Nanobody variants against a Bacteroidota acylphosphatase

The surface that this nanobody covers on its target, an acylphosphatase from Bacteroidota, is made of two helical stretches and the loops beside them. The helices mix hydrophobic side chains with polar and acidic ones, and one loop offers an aspartate and exposed backbone.

Target sequence: MKHLNIIITGKVQGVGFRETTKIIANQMMVTGFVRNEKDGSVYIEAEGENVFLEEFVNWCHEGPDRSRVENVAVSDGEVKNYRNFEILRK

Starting nanobody: QWQLVESGGGLVQAGGSLRLSCTASGFTVRDYAAGWYRQTAGNEREWVAFIQLSGSLHYADSVKGRFTISRDNAKNTVYLQMNSLKPEDTAVYYCAAFLLTRPPIFHWGQGTPVTVSS

Numbering runs sequentially along each chain, with no antibody scheme. At the start, the binder's CDR3 loop lies across target I24, Q27, M28 and W59 and reaches the loop around D65. Its CDR2 meets target V51, F52 and E55, and its framework covers M29 and nearby residues.

All structures and binding effects here come from computation, and none is measured. Each design makes one swap in the template, meaning the best design so far, and is compared with it.

1. What happens when F106V puts a small, branched side chain in CDR3? Computed binding goes down sharply. In the template, F106 rests against target I24 and Q27, while the valine design cannot be placed on the target with confidence. Valine is still hydrophobic, but it probably lacks the reach and flat face to cover this part of the helix. F106 stays.

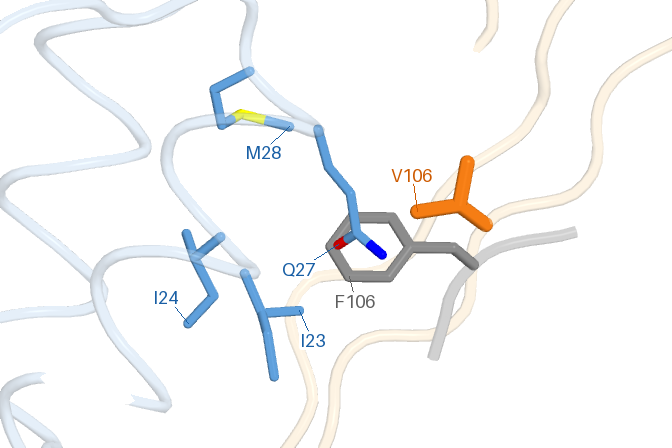
F106V beside target I23, I24, Q27 and M28, with the old side chain in gray, the new one in orange and target residues in blue. Only one of the repeated predictions is pictured each time, with dashes for its possible hydrogen bonds; the description keeps to bonds found in a majority of the models.

2. How does R102Y fare, exchanging a positive charge in CDR3 for an aromatic ring? Computed binding is about the same. Arginine hydrogen-bonds to the backbone of target E62 and G63 and touches D65, whereas tyrosine lies against T20, P64 and D65. The new packing may make up for the lost bonds. With no net gain, the template keeps R102.

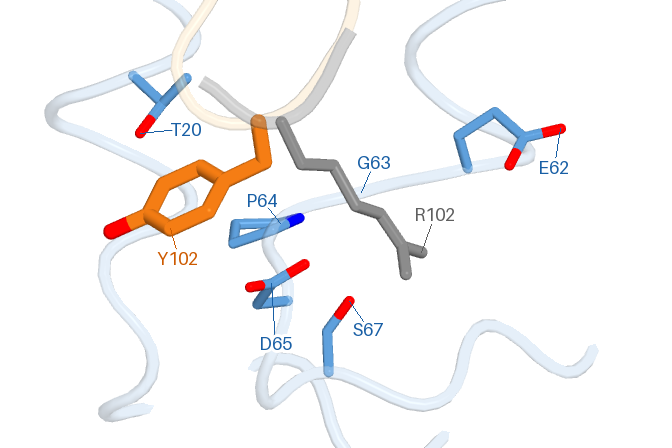
R102Y with target T20, E62, G63, P64, D65 and S67.

3. What if F98G removes a CDR3 side chain? Computed binding falls steeply. F98 sits against target M28, a favorable pairing of aromatic ring and methionine, and with glycine no reliable arrangement of the complex emerges. The swap could leave a hollow at the interface, loosen the loop, or both. The template is unchanged.

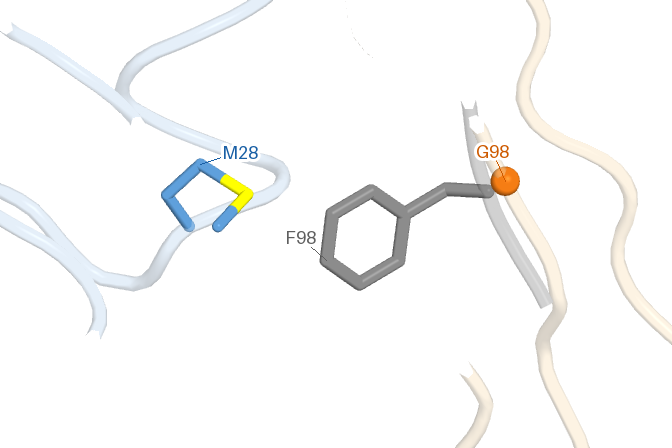
F98G with target M28.

4. Back at binder position 106, what does F106H do? It sends computed binding far down. Phenylalanine covers target I24 and Q27, but the position of the histidine design on the target is uncertain. Valine is hydrophobic without a ring, and histidine has a smaller, polar ring, so together they suggest that this spot needs both size and nonpolar character. F106 is retained.

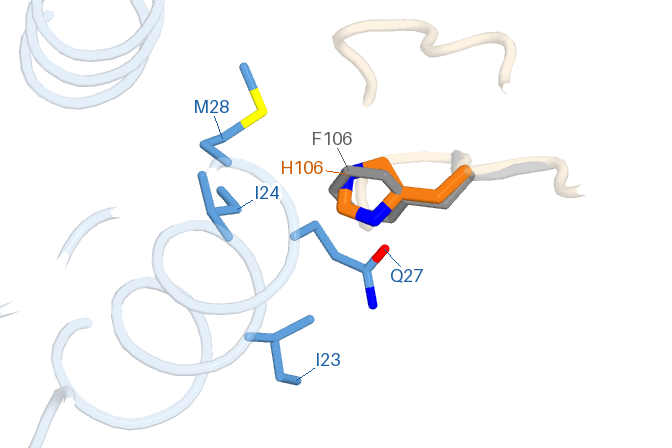
F106H, laid onto the earlier design's pose, with target I23, I24, Q27 and M28.

5. What comes of P103R, an arginine for a CDR3 proline? Computed binding goes up by a large margin. Proline has no lasting contact with the target, while arginine lies against target D65 and forms a salt bridge with it. Elsewhere, hydrogen bonds appear from binder Q52 to target E54, from the binder's T101 backbone to target W59, and from binder R102 to the target's D65 backbone, though R102 loses its bond to G63. The charge pair probably drives the gain, perhaps helped by a loop that settles differently without proline. This design becomes the template.

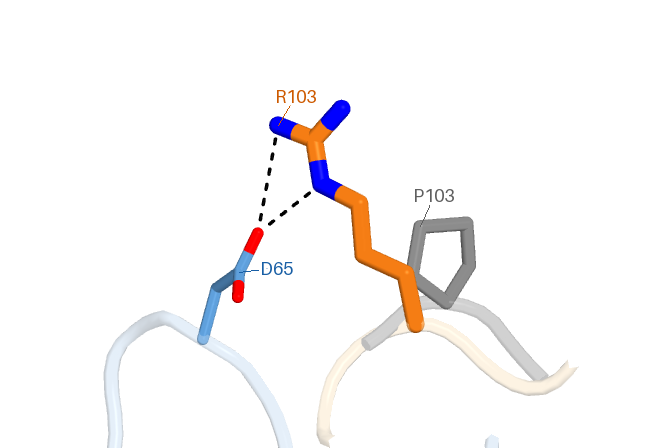
P103R with target D65.

6. And T101Y, which places a large ring nearby in CDR3? Computed binding drops a long way. T101 hydrogen-bonds to target W59 through its backbone, and the tyrosine design gives no trustworthy picture of the complex. Tyrosine has the same backbone atoms, so the trouble may be crowding or a change in loop shape. The template keeps T101.

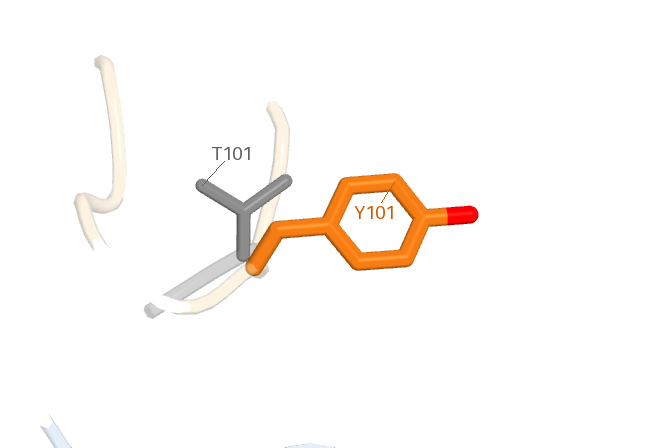
T101Y, with no target residue close enough to be drawn.

7. What happens when P104M replaces the neighboring proline of CDR3? Computed binding goes down heavily. P104 nestles against target T20 and I24, but with methionine the binder's placement becomes unreliable. Proline may supply both a compact contact and a backbone bend that flexible methionine cannot hold, so it stays. Adjacent prolines need not be doing the same job.

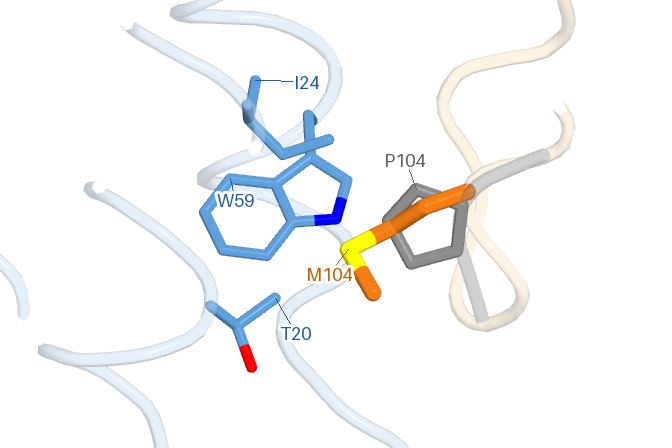
P104M with target T20, I24 and W59.

8. How does the complex respond to L100V, a CDR3 side chain smaller by one carbon? There is a large fall in computed binding. Leucine spans both target helices, touching I24, M28, E55 and W59. Valine keeps I24, M28 and W59 but misses E55, and binder R102 comes away from target P64. Leucine's length seems to fill this space better, and L100 remains.

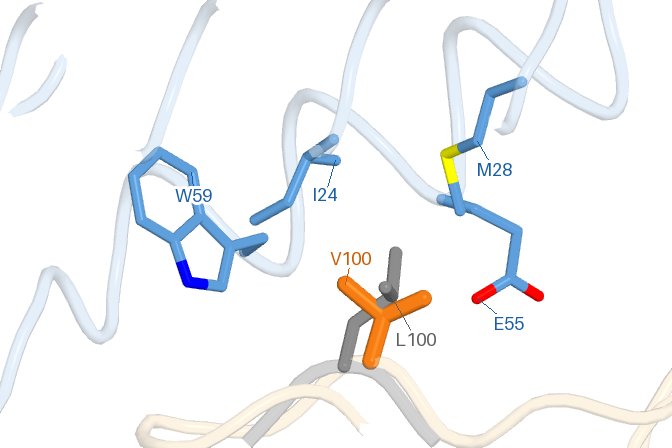
L100V with target I24, M28, E55 and W59.

9. Turning to CDR2, what does Q52R bring? Computed binding holds about level. Glutamine touches target V51 and hydrogen-bonds to E54 and E55. Arginine forms salt bridges with both glutamates and leans on E54 instead of V51. These bridges replace existing polar bonds, and charged groups pay to shed water, which may explain the even trade. Q52 is kept.

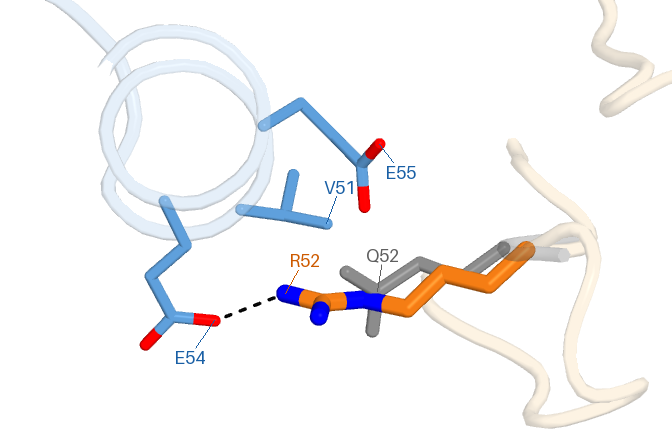
Q52R with target V51, E54 and E55.

10. What about F50M, a flexible chain for a CDR2 ring? Computed binding hardly moves. Methionine covers target V51 and F52, as phenylalanine does. Contacts are also added between binder Y37 and target F52, binder F98 and target E55, and binder F106 and target M28, without a net benefit. A sizable nonpolar side chain appears sufficient here. The template keeps F50.

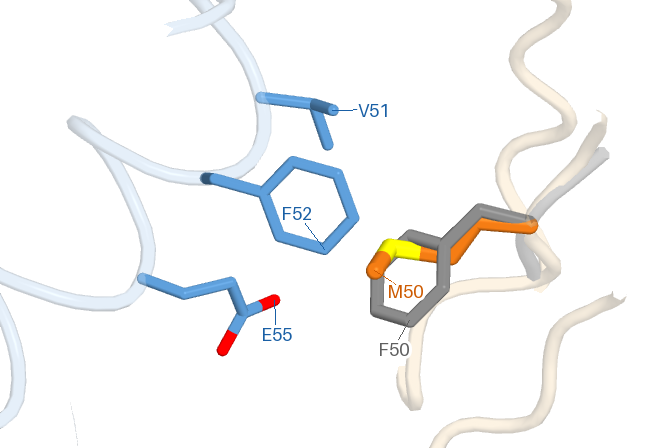
F50M with target V51, F52 and E55.

11. What follows when R102N puts a short, neutral amide in CDR3? Computed binding stays much as it is. In this template, arginine hydrogen-bonds to the backbone of target E62, P64, D65 and S67 and rests on P64 and D65. Asparagine touches E62, P64 and D65, and its backbone bonds to that of D65. Arginine's network looks elaborate but seems replaceable. The swap is not carried forward.

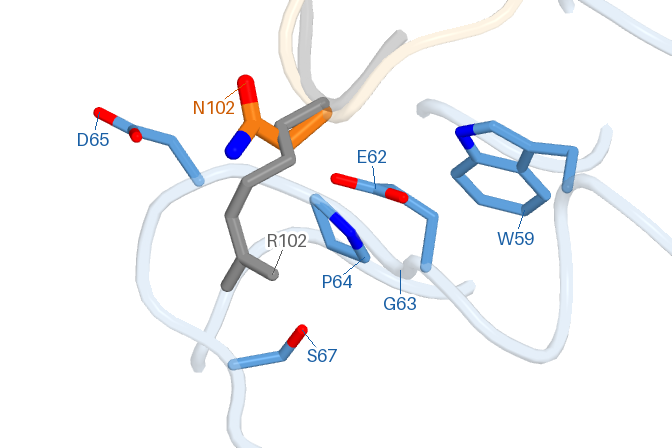
R102N with target W59, E62, G63, P64, D65 and S67.

12. What is the effect of L53K, which gives CDR2 a positive charge? Computed binding goes up. Neither leucine nor lysine makes sustained contact with the target, and the only change at the interface is that binder L100 loses touch with target W59. Lysine might suit an exposed position better, but the contacts do not explain the gain. K53 joins R103 in the template.

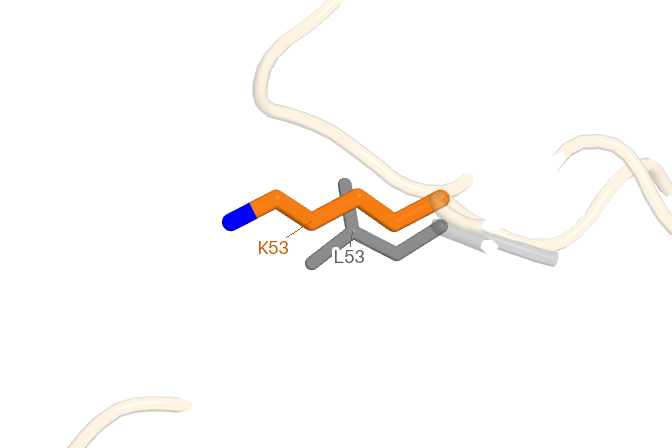
L53K, with no target residue near enough to show.

13. And what of I105E, which gives CDR3 a negative charge? Computed binding rises. Position 105 does not consistently touch the target before or after, although binder L100 regains its contact with target W59. An indirect effect on how the loop sits is possible, but that contact is a doubtful explanation, since the previous design improves while losing it. E105 is carried forward.

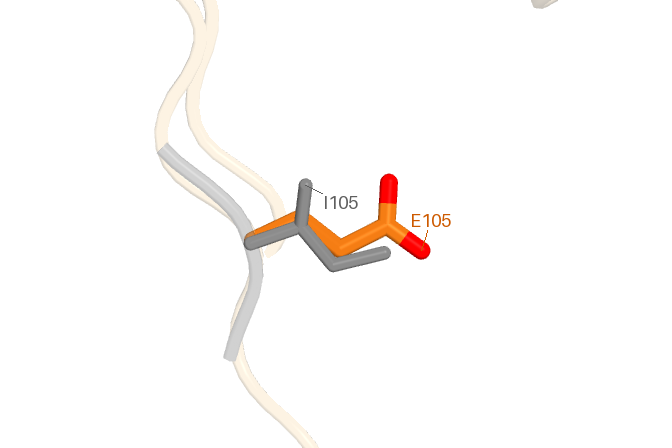
I105E, with no target residue within drawing range.

14. What does H58V do in CDR2? Computed binding goes far down. Histidine and valine both touch target V51, so the local contact looks preserved. Nearby, however, binder W47 loses target M29, and binder F50 loses target V51 and E55. Histidine may help hold these aromatic neighbors in place, so a swap has to be read beyond its own contacts. H58 stays.

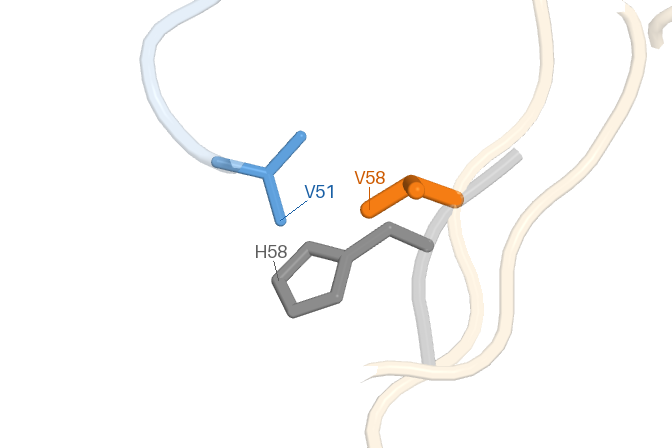
H58V with target V51.

15. What if R102A trims that CDR3 arginine to a methyl group? Computed binding is essentially unchanged. The hydrogen bonds to the backbone of target E62, P64, D65 and S67 go, yet alanine still lies against E62, P64 and D65. With tyrosine, asparagine and alanine all tolerated, the loop's placement probably matters more than this side chain. The template retains R102.

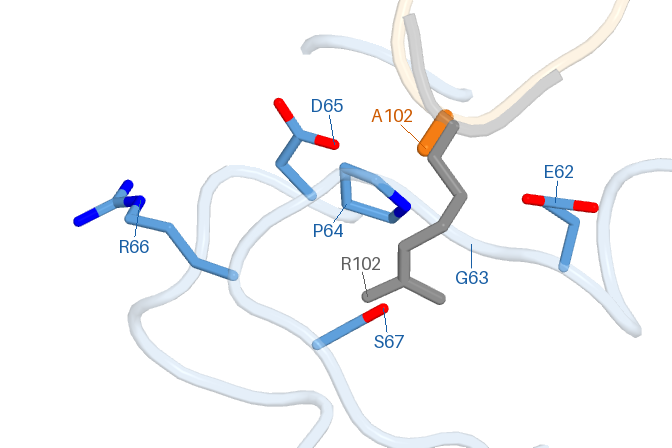
R102A with the target stretch from E62 to S67.

16. Over in CDR1, how does the bulkier A34F turn out? Computed binding goes up. Neither alanine nor phenylalanine has a persistent target contact, so the interface offers no direct explanation. The ring might fill space within the nanobody and support its binding loops, though that is conjecture. The template now includes F34.

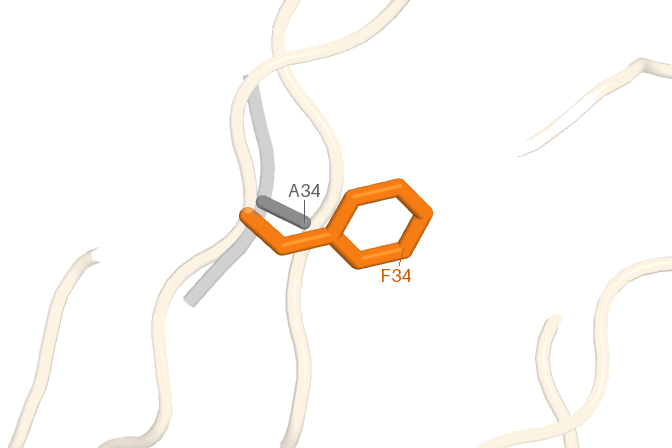
A34F, with no target residue close enough to appear.

17. What happens when F50T puts a small, polar residue in CDR2? Computed binding goes down markedly. Phenylalanine presses against target V51, F52 and E55, whereas threonine only grazes V51 and F52. Binder W47 picks up target V51, binder F98 trades target Q27 for E55, and binder F106 loses target I23. Since methionine is tolerated here, the likely cause is the loss of nonpolar bulk. F50 is kept.

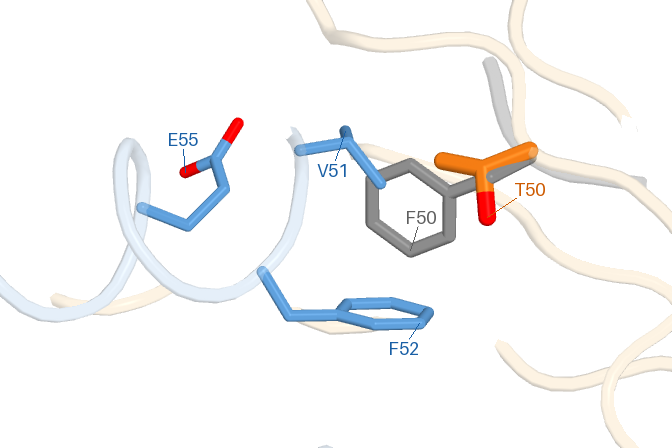
F50T with target V51, F52 and E55.

The best of the series is design 16, A34F+L53K+P103R+I105E. Its computed binding is far above that of the starting nanobody, and its interface is predicted with confidence.

Final sequence: QWQLVESGGGLVQAGGSLRLSCTASGFTVRDYAFGWYRQTAGNEREWVAFIQKSGSLHYADSVKGRFTISRDNAKNTVYLQMNSLKPEDTAVYYCAAFLLTRRPEFHWGQGTPVTVSS

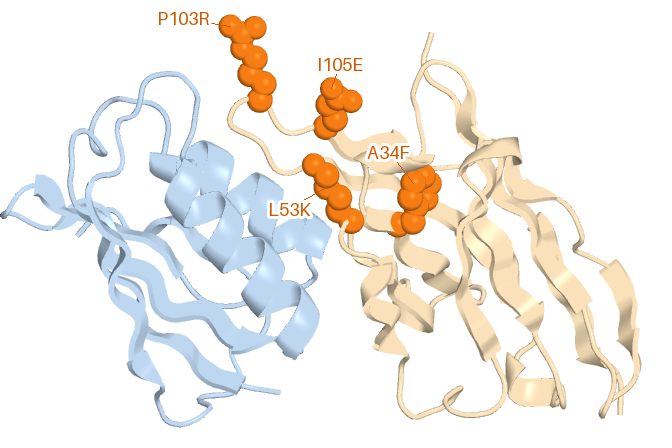
The whole final complex, with the target in pale blue, the binder in pale orange and the side chains that differ from the start as orange spheres.

So what does this target want from a binder? The predictions favor close-fitting nonpolar side chains over its helices. In CDR3, these are F98 on target M28, L100 between the helices, P104 on target I24, and F106 on target I23, I24 and Q27. In CDR2, they favor phenylalanine or methionine at 50 over target V51 and F52, with H58 alongside. Framework Y37, W47 and W108 complete the modelled interface but are untested.

Among polar contacts, the predictions most clearly favor arginine at binder 103, facing target D65. Binder 52 accepts glutamine or arginine near the target's glutamates, and 102 accepts very different side chains. F34, K53 and E105 on the binder are also favored, for reasons that direct contacts do not reveal.

The swaps to avoid, by these predictions, are those that put small or polar residues at binder 50, 98 or 106, shorten L100, exchange H58 for valine, or put bulkier side chains in place of T101 or P104.